# Nanobody substitutions at a helical patch on a transcriptional regulator

The surface covered by this nanobody was a patch of helices and adjoining loops on the anaerobic benzoate catabolism transcriptional regulator from Bacteroidota. It offered hydrophobic side chains, accessible backbone and charges of both signs. All structures and binding outcomes here were computed, and none was tested by experiment.

Target sequence: MLANHLGKTTRNRRKELGIAQPHLAELAKVSTNTLCKLELGQRDPSLDVMKKLAEALGLELKIKVKKIVNGQ

Starting nanobody: QVQLVETGGGLVQAGGSLRLSCVASGGTLNTFYVGWFRQAPGKERDFVAGIIIRADYIYYQDSVKGRFTISRDNAKNTVYLQMNSLKPEDTAVYYCKANIRDSGSYSGFRNVWGRGTLVTVSS

Co-folded model of the target and the binder:
């Protein structure tokens, strides 16, 4: 599920910066409950929540065309 | 390429103060984050204080809050850590870390660490 990947990426980046969940929630202007459930992969976040977290953590959200794995 | 150098470490009595400097050199960069970390003997490197540059958002490990202050001087490419009311448990090698993005094909950030500066707080 995409939520598990988003949750792990968010948690790993947060720990890399040394910022605790309440402080990240404050910085990103999201609720602590939303952040906690997102990091555990228990909630698919809205695009607005992901945008706020990405801005706070210095991440980019990208939509890419699938690459051909067995081609050149 | 960017290099970080910490200075200002030394030996100080408990209750004393030190000011650490983290000076960046080696190019023009987009800096997202600067943080201070410390590693006491036999322990893992722990977070101390950080700043998210564009948000001007500063945060501290609970054990240093109220005693340590992070600040920066953009003209000198320097981030400071003012350490007051030092305790023996603050003894560690202190490292600065920056998250930077080089121009060109690198679309993300990378971590750059300094070499560290030793702080020893005697009782």
């Amino acid at each position: 599920m995409l939520a598990n990947h988003l949750g792990k990426t968010t948690r790993n980046r947060r720990k890399e910066l040394g910022i605790a969940q309440p402080h990240l929630a404050e910085l990103a202007k999201v609720s602590t409950n939303t952040l906690c459930k997102l990091e555990l992969g228990q909630r698919d976040p809205s695009l607005d929540v992901m945008k706020k977290l990405a801005e706070a953590l210095g991440l980019e959200l990208k939509i890419k065309v699938k690459k051909i794995v067995n081609g050149q | 390429q960017v290099q970080l150098v910490e200075t200002g470490g030394g030996l100080v009595q408990a209750g004393g103060s030190l000011r650490l400097s983290c000076v960046a050199s080696g190019g023009t960069l987009n800096t997202f984050y600067v943080g201070w970390f410390r590693q006491a003997p036999g322990k893992e490197r722990d977070f101390v204080a950080g700043i998210i540059i564009r948000a001007d958002y500063i945060y501290y490990q609970d054990s240093v809050k109220g005693r340590f202050t992070i600040s920066r001087d953009n003209a000198k490419n320097t981030v400071y850590l003012q350490m007051n009311s030092l305790k023996p448990e603050d003894t560690a090698v202190y490292y600065c870390k920056a998250n930077i993005r080089d121009s060109g094909s690198y679309s993300g950030f990378r971590n750059v660490w300094g070499r560290g500066t030793l702080v020893t707080v005697s009782s």

Residues are numbered sequentially along each chain, without an antibody numbering scheme. On the target, helical R13, E16 and L17 led into a loop at G18 and I19, followed by helical H23, E26 and L27. Nearby, helical A56 and L57 led into a loop at G58 and L59. Each design changed a single binder residue and was compared with the incumbent, the best design up to that point.

## CDR3 and CDR2 at the target's helix ends

The first design carried N99R in CDR3, replacing an asparagine that hydrogen-bonded to the target's R13. Predicted affinity was lower. The arginine lost that bond and only grazed target residues E16, L57, G58 and L59, although the binder's F32 gained contact with the target's A56. A long, positive side chain was probably a poor partner for R13.

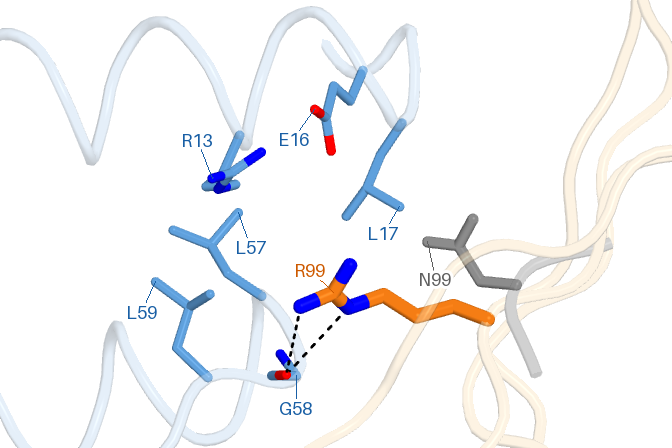
N99R, with the old side chain in gray, the new one in orange and target residues R13, E16, L17, L57, G58 and L59 in blue. Each close-up shows one of several predicted models, with close polar atoms joined by dashes; the text follows the consensus of the predictions, so the two can differ.

F109Q, also in CDR3, changed a phenylalanine that just brushed the target's G58. It was predicted to weaken binding greatly, and the nanobody could no longer be placed reliably. So light a contact hardly explained the loss, though the ring may have supported the loop's shape.

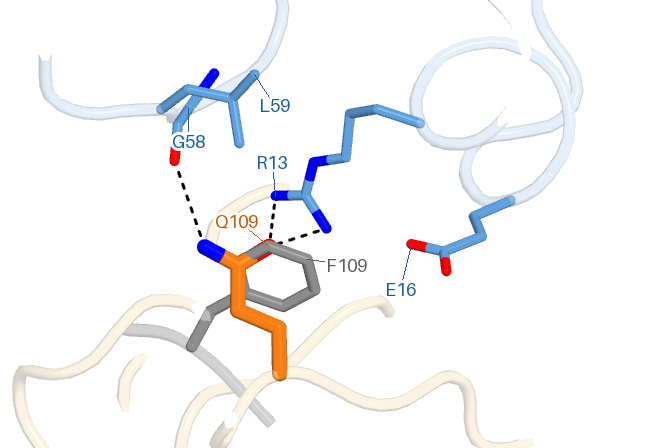
F109Q near target residues R13, E16, G58 and L59.

In CDR2, I52F replaced an isoleucine in marginal contact with the target's L17, L27 and A56. This design was predicted to bind worse, and its position on the target was uncertain. Although the surroundings were hydrophobic, there may have been too little room for a rigid ring.

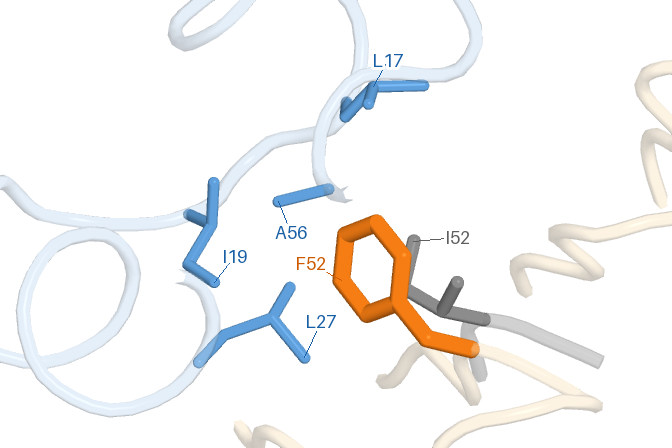
I52F among target residues L17, I19, L27 and A56.

## CDR1 and CDR3 around the target's R13 and E16

T31I altered a CDR1 threonine that had no persistent contact with the target. The substitution was predicted to strengthen binding, and this design became the incumbent. The isoleucine made no lasting contact either, but the binder's N99 gained a hydrogen bond to the target's E16 and contact with L17, while the binder's F109 settled against G58. The benefit therefore seemed indirect, perhaps a change in how the loops sat together. All later designs kept I31.

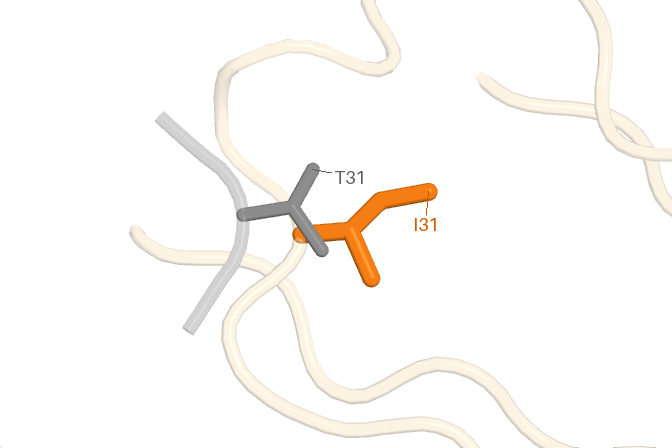
T31I, with no target residue close enough to be drawn.

Next door, F32V replaced a ring that rested against the target's R13, L17, L57 and G58. Predicted affinity was far lower, and no dependable binding arrangement emerged. Valine is hydrophobic too, but it was probably too short to span these separate stretches of the target.

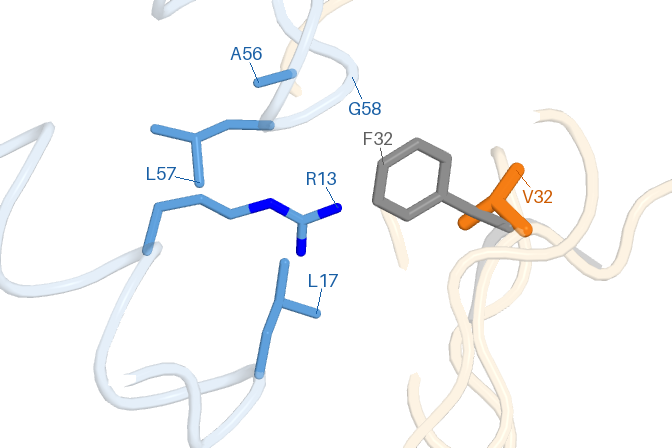
F32V laid onto the earlier design's pose, with target residues R13, L17, A56, L57 and G58.

N99F changed the CDR3 asparagine, which now hydrogen-bonded to the target's R13 and E16 and touched L17. It was computed to be unfavorable. The ring lay against R13 without those bonds, and the binder's F32 and F109 lost contact with the target's L17 and G58, respectively. A bulky, nonpolar group apparently fitted poorly between the charged side chains.

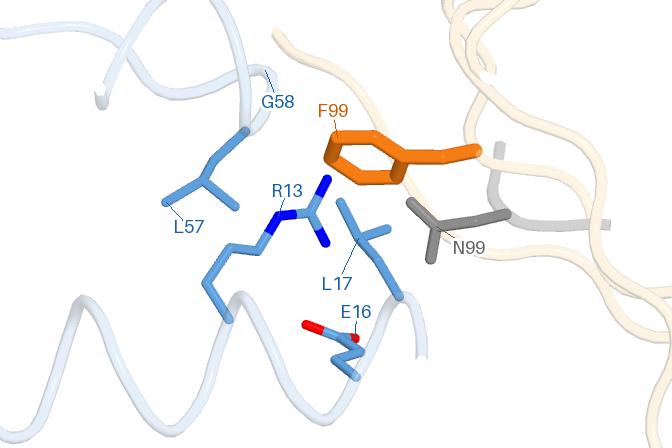
N99F beside target residues R13, E16, L17, L57 and G58.

F32D put an aspartate in place of the CDR1 ring that bridged the target's R13, L17, L57 and G58. The design was predicted to bind much worse, and its placement was unreliable. Aspartate could in principle pair with R13, but it would leave the leucines uncovered and bring a charge into a largely nonpolar spot.

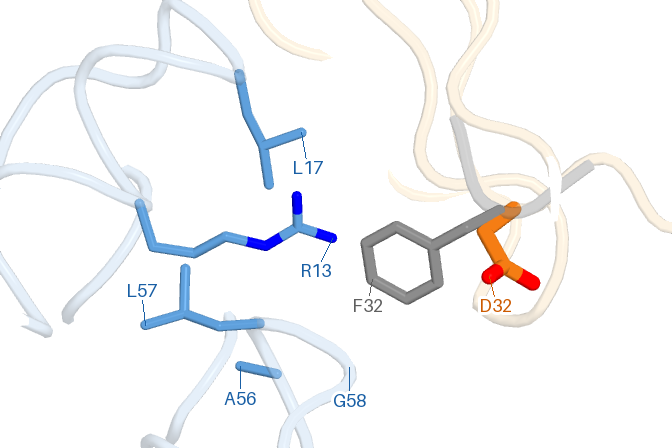
F32D laid onto the earlier design's pose, with target residues R13, L17, A56, L57 and G58.

At the base of CDR3, K97S shortened a lysine that hydrogen-bonded to the backbone of the target's E16. It was predicted to destabilize the complex severely. Serine made no consistent target contact, the binder's N99 lost its bond to E16, and the binder's F109 lost a contact it had with R13. Lysine's reach and charge probably suited this helix end, where backbone carbonyls are available to a donor.

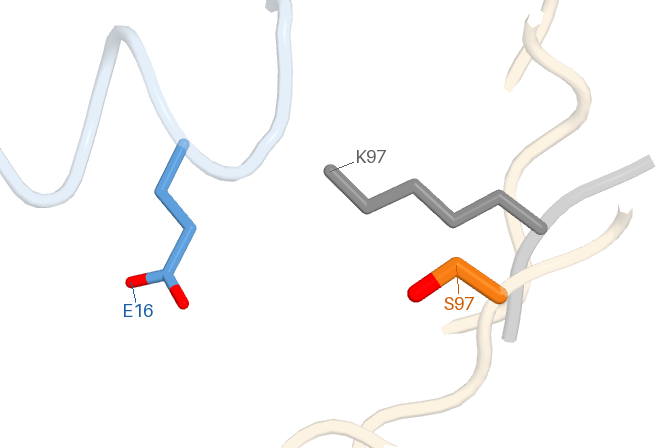
K97S beside the target's E16.

## Tyrosines along the target's loops and adjoining helix

Y59M replaced a CDR2 tyrosine that hydrogen-bonded to the backbone of the target's L17 and lay across G18, I19 and H23. Predicted affinity fell sharply, and the model settled on no trustworthy complex. Methionine kept much of the hydrophobic bulk but had neither a flat ring nor a hydroxyl, suggesting that bulk alone was insufficient.

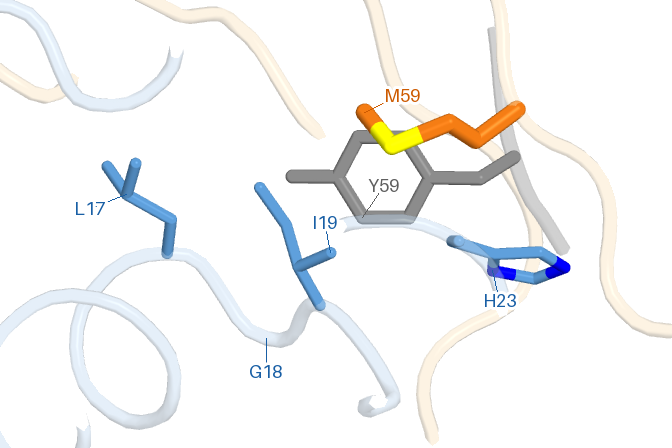
Y59M with target residues L17, G18, I19 and H23.

Y106F removed the hydroxyl from a CDR3 tyrosine that touched the target's E60 and K62. Predicted binding was essentially unchanged, so the incumbent stayed. The phenylalanine had no regular contact with the target, which suggested that this peripheral interaction contributed little.

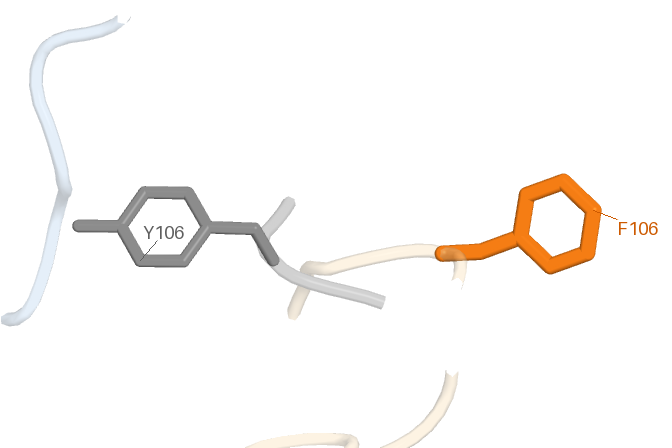
Y106F, with the old binder laid onto the new pose and no target residue close enough to be drawn.

Y59S exchanged the CDR2 tyrosine, bonded to the target's L17 backbone and covering G18, I19 and H23, for serine. This was computed to be highly unfavorable, and the binding geometry became uncertain. Serine retained a hydroxyl, but probably could neither carry it to L17 nor cover the loop.

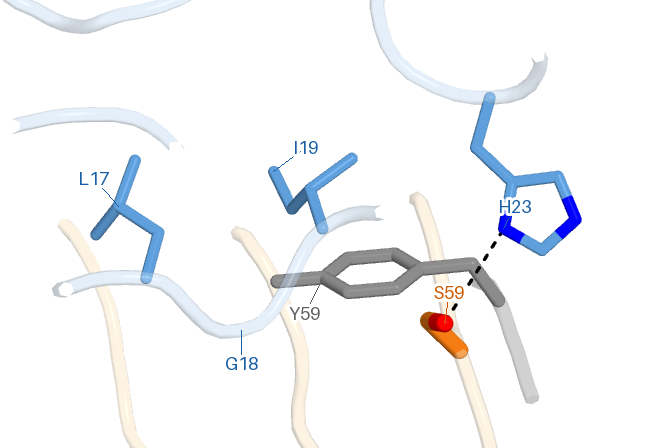
Y59S with target residues L17, G18, I19 and H23.

Y57V changed another CDR2 tyrosine, which nestled against the target's I19, H23, E26 and L27 and hydrogen-bonded to E26 and the H23 backbone. The substitution was predicted to weaken binding substantially, leaving no credible placement for the nanobody. A small nonpolar side chain presumably gave up both the broad contact with this helix and the polar bonding.

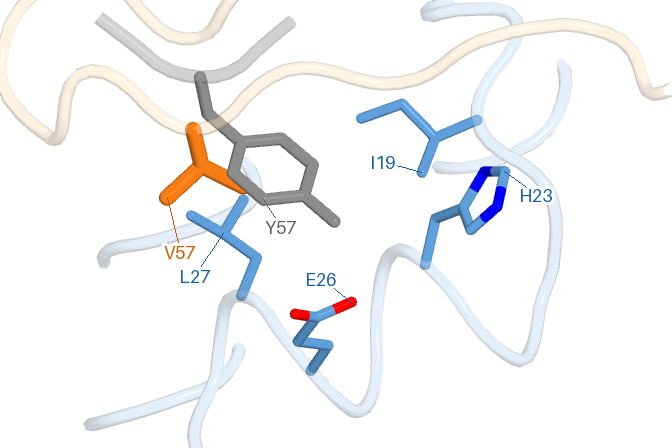
Y57V facing target residues I19, H23, E26 and L27.

## Beside the target's R13, E16 and L17

N99R was tried again, now alongside I31, where the asparagine bonded to the target's R13 and E16 and touched L17. Predicted affinity was much lower. The arginine sat close to the like-charged R13, the nanobody shifted, and the binder's F109 lost contact with R13. Repulsion and size were both plausible causes. The penalty may have been greater this time because the asparagine had more interactions to lose.

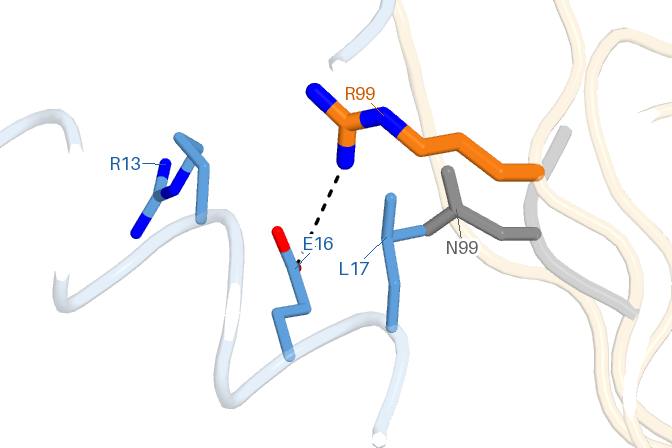
N99R beside target residues R13, E16 and L17.

N99D gave that same asparagine, with its bonds to the target's R13 and E16 and its contact with L17, a negative counterpart of similar shape. The design was predicted to bind about as well as the incumbent, which was retained. Aspartate formed a salt bridge with R13 but sat near the like-charged E16. The binder's Y57 gained a hydrogen bond to the target's H23, while binder residues F32, F109 and N111 lost their respective interactions with L17, R13 and E16. Gains and losses apparently cancelled. Together, the variants suggested that this position suited a compact polar group able to pair with R13.

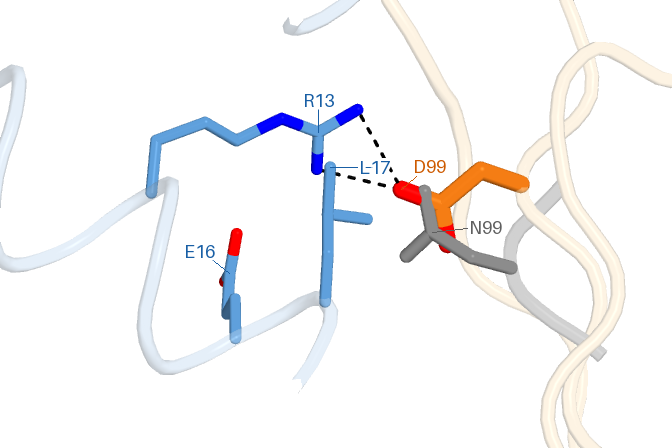
N99D beside target residues R13, E16 and L17.

In CDR1, Y33Q replaced a tyrosine that leaned on the target's L17 and hydrogen-bonded to its backbone. It was predicted to stabilize the complex, and the design became the incumbent, carrying both I31 and Q33 forward. Glutamine preserved both interactions, so the contacts did not explain the gain. Its slimmer, flexible side chain may simply have made the bond more comfortably.

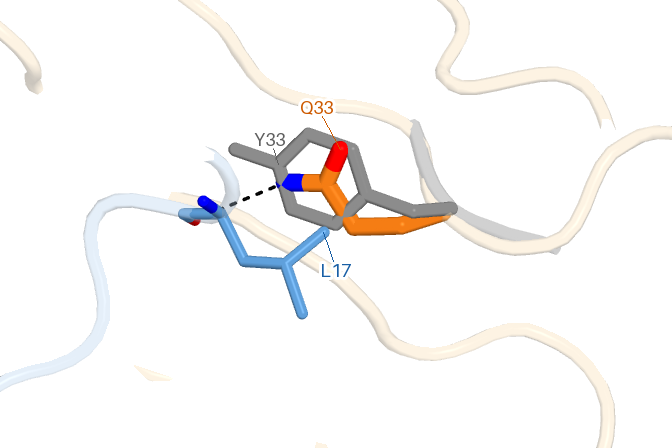
Y33Q beside the target's L17.

Y59P introduced proline where the CDR2 tyrosine bonded to the target's L17 backbone and covered G18, I19 and H23. This design was predicted to bind far worse, with no well-defined complex. Like methionine and serine, proline lacked the long aromatic side chain tipped with a donor, and it may also have distorted the binder's backbone.

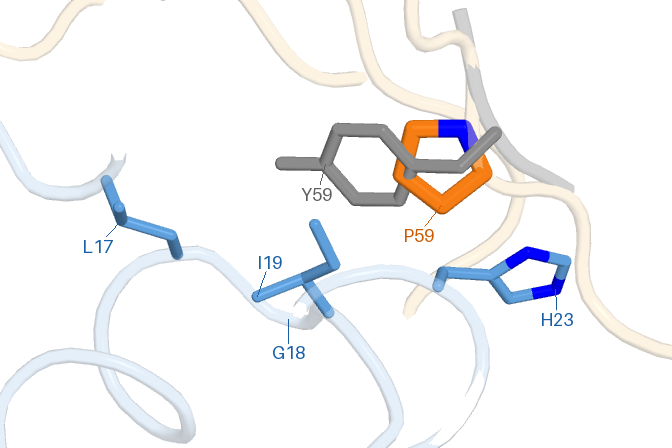
Y59P laid onto the earlier design's pose, with target residues L17, G18, I19 and H23.

F32L substituted leucine for the CDR1 phenylalanine spanning the target's R13, L17, L57 and G58. Predicted affinity dropped steeply, and the nanobody's orientation could not be determined with confidence. Taken with valine and aspartate, this suggested that the site needed the ring's broad, flat face, which even a sizable aliphatic group could not replace.

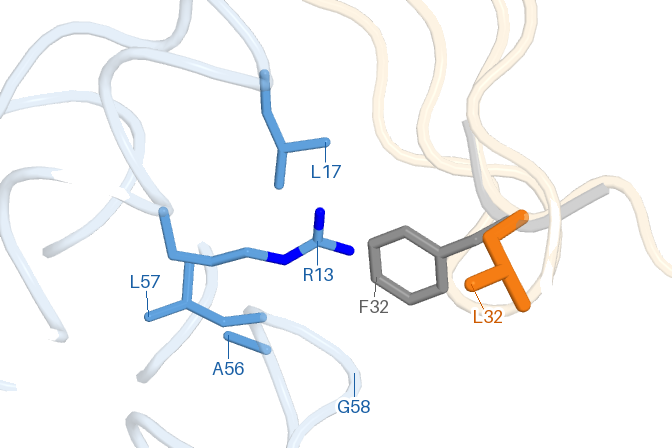
F32L laid onto the earlier design's pose, with target residues R13, L17, A56, L57 and G58.

## What the target favors

The best design overall was T31I+Y33Q. It was predicted to bind far better than the starting nanobody, although confidence in its modelled interface was only moderate.

Final nanobody: QVQLVETGGGLVQAGGSLRLSCVASGGTLNIFQVGWFRQAPGKERDFVAGIIIRADYIYYQDSVKGRFTISRDNAKNTVYLQMNSLKPEDTAVYYCKANIRDSGSYSGFRNVWGRGTLVTVSS

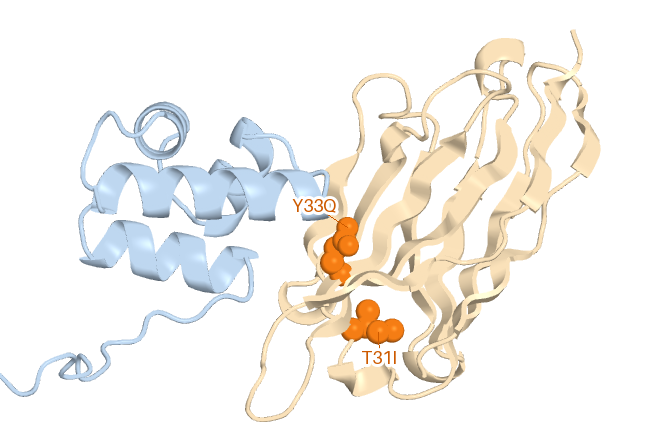
The whole final complex, with the target in pale blue, the binder in pale orange and the side chains that differ from the start as orange spheres.

The predictions favored aromatic side chains at the binder's main contacts: F32 across the target's R13, L17, L57 and G58, Y57 against the helix bearing H23, E26 and L27, and Y59 over the G18 and I19 loop. The binder's F109 also appeared important, for less evident reasons. Every non-aromatic replacement tried at these positions was strongly disfavored.

Around the target's E16 and L17, the predictions favored well-placed hydrogen-bond donors, with the binder's K97, Q33 and Y59 reaching the backbone. Binder position 99 suited a small polar residue, asparagine or aspartate, between the target's R13 and E16. Isoleucine at binder position 31 seemed to help from outside the interface, while the Y106 hydroxyl appeared dispensable. Beyond losing the key rings, the changes to avoid in the binder were shortening K97, enlarging I52 to phenylalanine, and placing bulk or positive charge at position 99.